# A nanobody against an Aliidiomarina HPt domain

The site on this HPt domain-containing protein from Aliidiomarina posed a mixed chemical problem. Its largely helical surface set leucine, isoleucine and tyrosine beside small glycines and serines, with charged groups nearby. A binder had to cover nonpolar patches while accommodating the polar atoms between them.

Target sequence: MQGKDAQLDTELLQQYVEILGKEGIAASFITFESMCPQYLQELHGLMGLENETAIRQCAHKMKGSCRSLGFIRLGQSMEVIEKEQWTMAQLEARVSAWGPMMHEDIAAAKAWLANQT

Starting nanobody: QVQLQESGGGLVQAGGSLRLSCAASGRFSEIALMGWFRKAPGKEREFVAAILVFLDLTYYADSVKGRFAFSRDNAKNTVYLQMNSLKPEDTAVYYCVALVQFDDPSGRPKIHYYWGQGTQVTVSS

A model of the two together, with the target as the first chain:
Amino acid sequence: MQGKDAQLDTELLQQYVEILGKEGIAASFITFESMCPQYLQELHGLMGLENETAIRQCAHKMKGSCRSLGFIRLGQSMEVIEKEQWTMAQLEARVSAWGPMMHEDIAAAKAWLANQT
Amino acid sequence: QVQLQESGGGLVQAGGSLRLSCAASGRFSEIALMGWFRKAPGKEREFVAAILVFLDLTYYADSVKGRFAFSRDNAKNTVYLQMNSLKPEDTAVYYCVALVQFDDPSGRPKIHYYWGQGTQVTVSS
Repeated sequence: MQGKDAQLDTELLQQYVEILGKEGIAASFITFESMCPQYLQELHGLMGLENETAIRQCAHKMKGSCRSLGFIRLGQSMEVIEKEQWTMAQLEARVSAWGPMMHEDIAAAKAWLANQT
Repeated sequence: QVQLQESGGGLVQAGGSLRLSCAASGRFSEIALMGWFRKAPGKEREFVAAILVFLDLTYYADSVKGRFAFSRDNAKNTVYLQMNSLKPEDTAVYYCVALVQFDDPSGRPKIHYYWGQGTQVTVSS
């Protein structure tokens, strides 16, 4: 859990707690969680079309959403799709792994928040 | 550097309306949050409203819900605060805030807050 493989940017989240309060951040995690299936469905559709430019644009949007809430490794995974070279098989494997990882990291974020004063 | 320019403050009667605007300019990679705080004499700075830009998710302090409305113009990197049904207790200097994230070689984006100079809102009874 070092550097760009870490789950959470807790420095960012602490700043958000100071600005928005715990309830505001909790609502943000719920909203992000509800948006993720839509993002994945859009991405899978673009993969079926093999539209590489649109895939990278979708990944860019997903990356921004992840980073804005401190989801480091979720964002890093989307940055790979956005900026690096990959085969369709590598892309499919990465997208398939992202869903379970997203659930794990949202759970970690909610647990972290519950321990804040 | 990011610069924030507020406008739209002024003097208004209780029950009246004002619209604040805040335009962001300068060098930055990505704005993650924009919002408003206010400071009244003798009180600590108070959160008013903010948007998480990538989620299009807006938050309001309880004291302003239903009276204030947040909106944005993405093409201009500008946010607005429509303030309706103003009360004397809304009197304060209103500050725009932006949280900007920058890419960093460590793989964790660096986060900086930028604050505007403030605009005075005065609500007379």

All structures and binding effects described here came from a predictive model, and none was measured at the bench. Residues are numbered sequentially along each chain, without an antibody scheme. Target residues are labelled as such, and all others belong to the nanobody. Each mutant was compared with the working design, the best sequence up to that point.

## L52V

L52V lowered the predicted affinity. In CDR2, L52 had rested against target Y16. The valine mutant could not be placed reliably, so its contacts were unknown, but the shorter side chain may have fallen short of the ring.

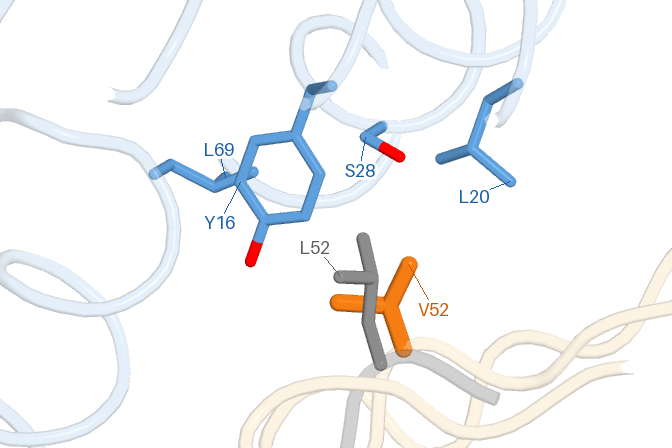
L52V near target Y16, L20, S28 and L69, with the old side chain gray, the new one orange and target residues blue. Dashes in these pictures mark polar contacts in a single prediction; a bond that most other predictions lack is treated as absent in the text.

## L52S

L52S scored far below the working design. Again there was no trustworthy model of the complex. Serine gives up both reach and nonpolar surface, which plausibly made it a poorer neighbor for target Y16 than valine. Leucine stayed.

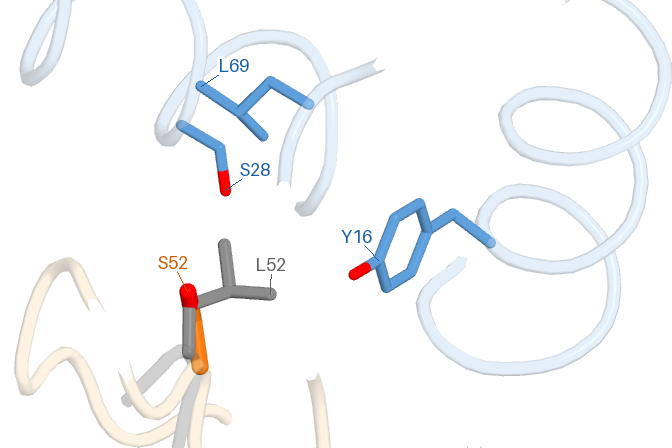
L52S with target Y16, S28 and L69.

## F54L

The modelled interaction got weaker with F54L. The CDR2 phenylalanine had lain across target G64, S65 and S68, small residues that leave room for a flat ring to approach the helix. Leucine may have covered them less well, though the mutant's placement was too uncertain to tell.

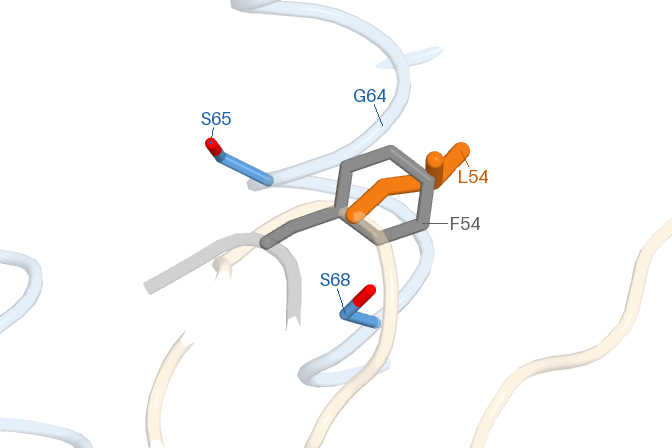
F54L with target G64, S65 and S68.

## L33Y/Y59V

L33Y/Y59V left the predicted affinity essentially unchanged and was not kept. In CDR1, tyrosine extended the contact of position 33 from target Y16 to target I19 and L20. In CDR2, Y59 had touched target L20 and G24 and hydrogen-bonded to target S28 and the G24 backbone, whereas valine only grazed target G24. A gain may have offset a loss, but the pair could not be separated.

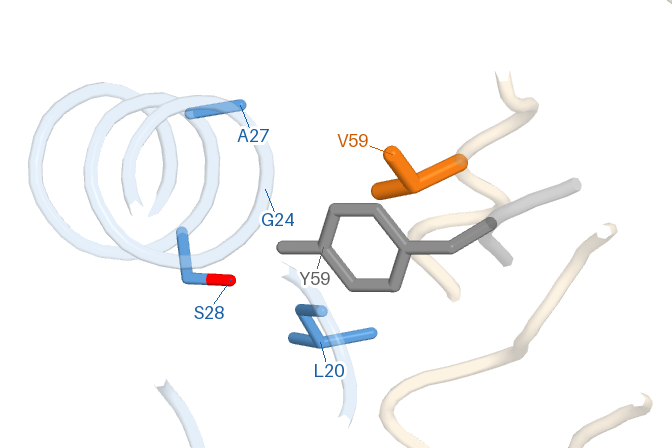
Y59V with target L20, G24, A27 and S28.

## A32L

A32L was predicted to stabilize the complex and became the working design. The CDR1 alanine had only brushed target Y16 and S68, and leucine made similarly light contact with target G64, R67 and S68, which explained little.

Elsewhere, E30 gained a hydrogen bond to target H60, L55 reached target F32, and P109 replaced Q101 against target R67. D103 lost its salt bridge to target R67 but also escaped the like charge of target E79. The benefit may have come from this wider resettling.

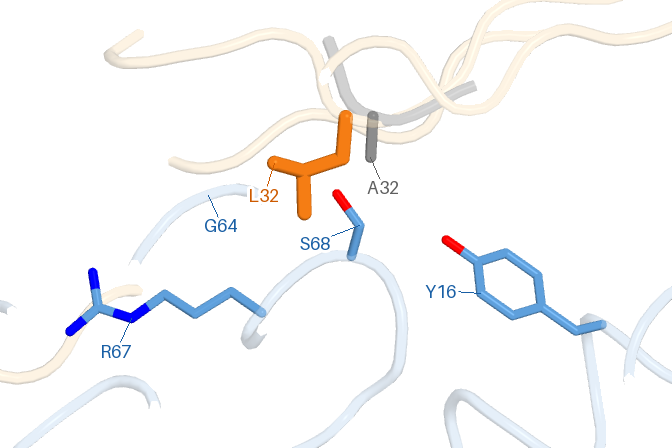
A32L with target Y16, G64, R67 and S68.

## L57S/Y59H

L57S/Y59H scored below the working design. In CDR2, L57 had covered target S28 and T31, while serine scarcely reached the threonine. H59 kept a hydrogen bond to target S28 and touched target A27, but lost the tyrosine's backbone hydrogen bonds and its contacts with target L20 and G24. Reduced coverage of this helix was a likely cause, though either mutation could have been responsible.

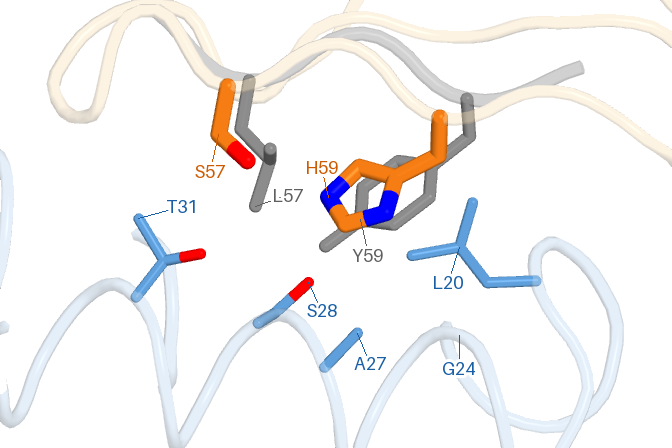
L57S/Y59H with target L20, G24, A27, S28 and T31.

## L52V with leucine at 32

In this background, L52V was predicted to destabilize the complex. Leucine's firm contact with target Y16 gave way to glancing contacts with target Y16, L20, S28 and S68, and framework F47 lost target I19. This supported the inference that position 52 needed leucine's reach.

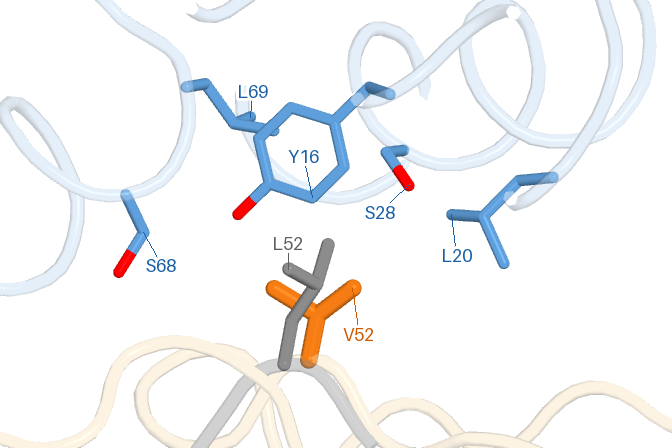
L52V with target Y16, L20, S28, S68 and L69.

## L55I

Predicted affinity fell with L55I. Both isomers met target M35 and L69, but isoleucine exchanged target F32 for target S28, and neighboring L57 lost target T31. Isoleucine branches closer to the backbone, a shape that seemed to fit this nonpolar patch beside CDR2 less well.

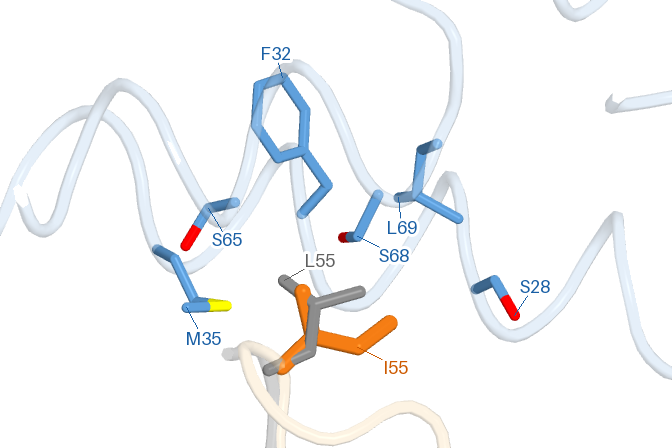
L55I with target S28, F32, M35, S65, S68 and L69.

## F54V

F54V weakened the modelled interaction. The ring had rested on target G64, whereas valine met target S68 instead. L33 and L52 gained contact with target L20, but L55 lost target F32 and L99 lost target L12. With both aliphatic replacements scoring lower, a broad aromatic face appeared to suit position 54.

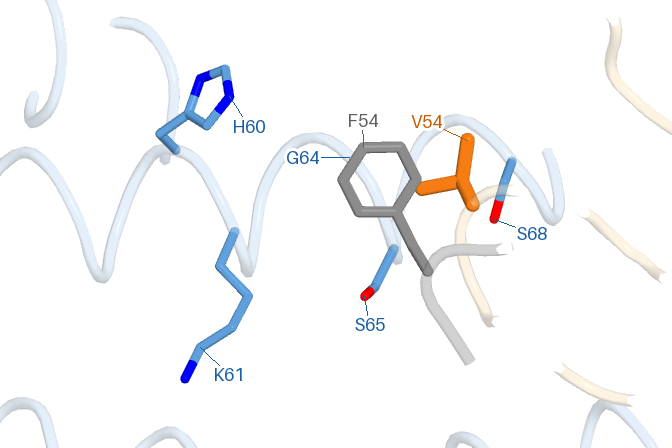
F54V with target H60, K61, G64, S65 and S68.

## I111S/Y113T

I111S/Y113T scored above the working design, and both CDR3 mutations were carried forward. I111 had by then no persistent partner, while serine hydrogen-bonded to target Q15. Threonine retained only a trace of the contact Y113 had made with target Q15 and I19.

In CDR1, L32 gained target L12, and L33 gained target I19 and L20, although E30 lost its bond to target H60. Smaller CDR3 side chains may have let CDR1 settle closer, but this mutant could not apportion the credit.

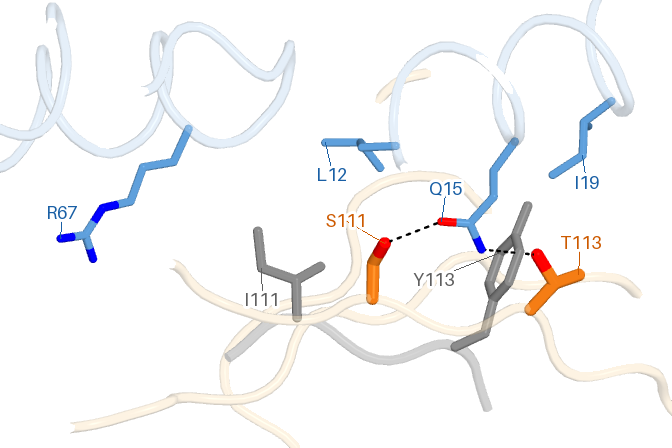
I111S/Y113T with target L12, Q15, I19 and R67.

## L33I

With L33I, the predicted affinity was lower. Isoleucine touched the same target residues, Y16, I19 and L20, while L57 lost target S28. These contacts offered little explanation. Branching near the backbone, which neither leucine nor tyrosine has, may have altered the fit.

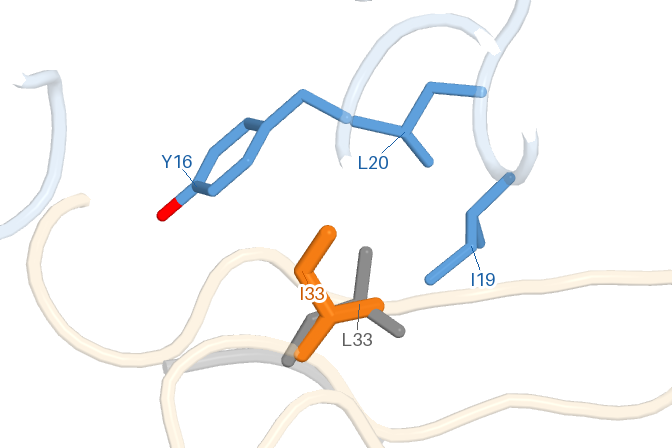
L33I with target Y16, I19 and L20.

## G107A

G107A scored about level with the working design and was not adopted. The CDR3 glycine had skimmed target K4, and alanine found no lasting partner. S111 gained a backbone hydrogen bond to target Q15 without evident benefit. Position 107 seemed peripheral.

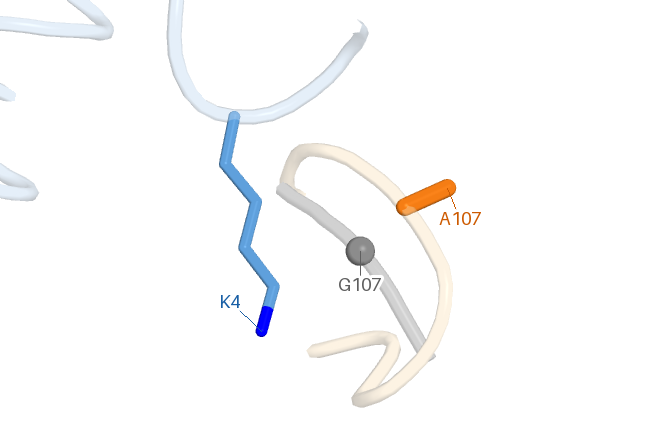
G107A with target K4.

## L33D

L33D was predicted to destabilize the complex. Aspartate hydrogen-bonded to target Y16 but gave up leucine's packing against target Y16, I19 and L20. The nanobody moved on the target, L32 lost target L12 and S68, and L52 lost target Y16. A carboxylate is costly to strip of water, and the new bond probably could not repay that cost in nonpolar surroundings.

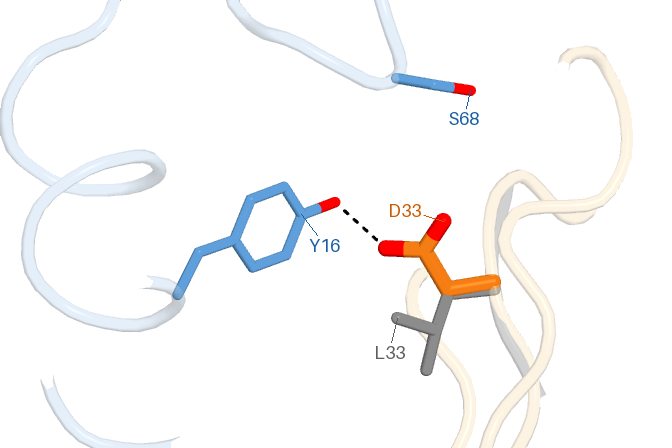
L33D with target Y16 and S68, the previous binder superimposed on the new pose.

## L57F

The modelled interaction got stronger with L57F, which joined the working design. Phenylalanine kept leucine's contacts with target S28 and T31 and added target A27. These short side chains probably offered a shallow surface suited to a ring.

Nearby, Y59 gained target A27 while losing target L20 and its bond to the target G24 backbone. L99 traded target L12 for target I19, and the S111 backbone bonded to target Q15.

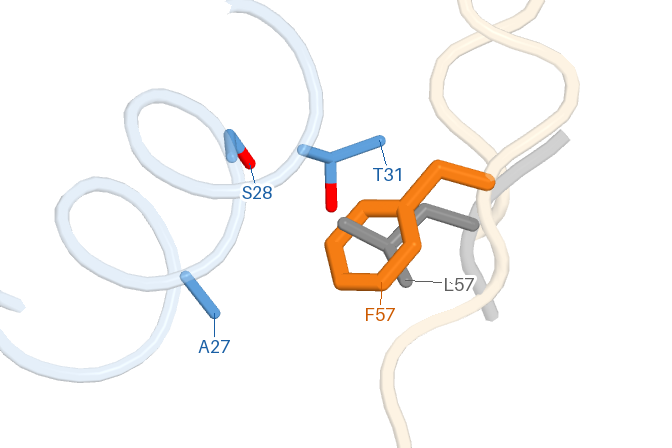
L57F with target A27, S28 and T31.

## F57D

F57D lowered the predicted affinity, so phenylalanine stayed. Aspartate touched and hydrogen-bonded to target T31 but left target A27 and S28. Y59 and S111 also gained hydrogen bonds. Covering this surface appeared to matter more than pairing with its hydroxyls.

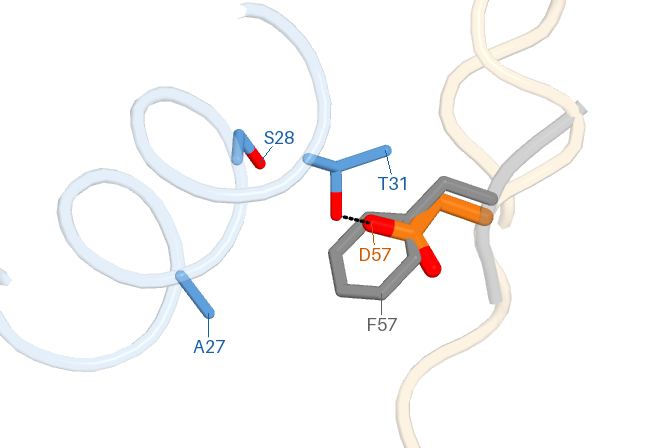
F57D with target A27, S28 and T31.

## S111I

S111I scored below the working design and was discarded. Isoleucine reached target L12, but the backbone hydrogen bond to target Q15 disappeared and L99 lost target I19. This reversion showed that serine itself helped in this background, perhaps by letting the loop's backbone approach the glutamine.

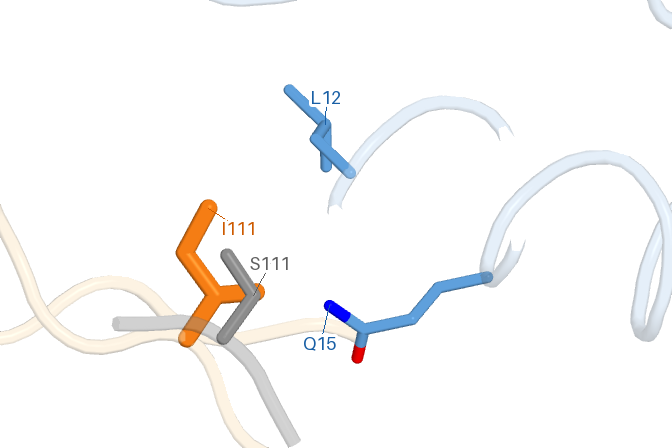
S111I with target L12 and Q15.

## What the target wants from a binder

The best design carried A32L/L57F/I111S/Y113T. It scored far above the starting nanobody, and its interface was predicted with confidence.

Final nanobody: QVQLQESGGGLVQAGGSLRLSCAASGRFSEILLMGWFRKAPGKEREFVAAILVFLDFTYYADSVKGRFAFSRDNAKNTVYLQMNSLKPEDTAVYYCVALVQFDDPSGRPKSHTYWGQGTQVTVSS

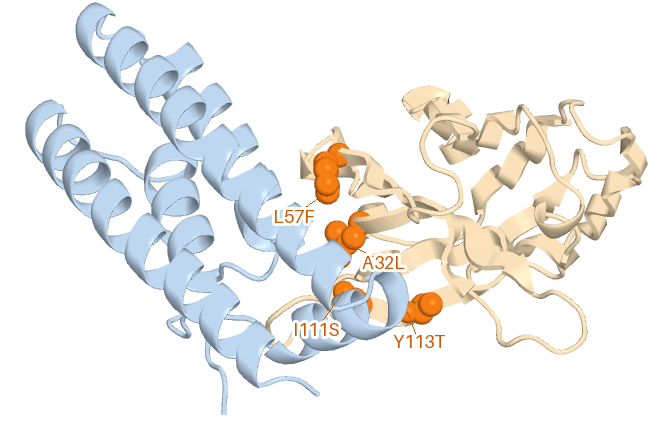
The final complex, with the target pale blue, the binder pale orange and side chains that differ from the start as orange spheres.

The predictions favored nonpolar coverage of target Y16, I19 and L20, led by leucines at 33 and 52 and supported by L99 and framework F37 and F47. Leucine was also preferred at 55, against target M35 and L69, and at 32, beside target L12 and S68.

Over the target's small residues, the predictions favored aromatic rings: F54 across target G64 and S68, and F57 across target A27, S28 and T31. Y59 lay alongside, though it was never tested alone. Near target Q15, serine at 111 was preferred to isoleucine. The separate value of T113 remained unknown, as did that of the salt bridge between R108 and target D9.

The changes to avoid, by these predictions, were shortening L52, replacing F54 with an aliphatic residue, putting isoleucine at 33, 55 or 111, and trading nonpolar coverage at 33 or 57 for aspartate, even when it offered a hydrogen bond.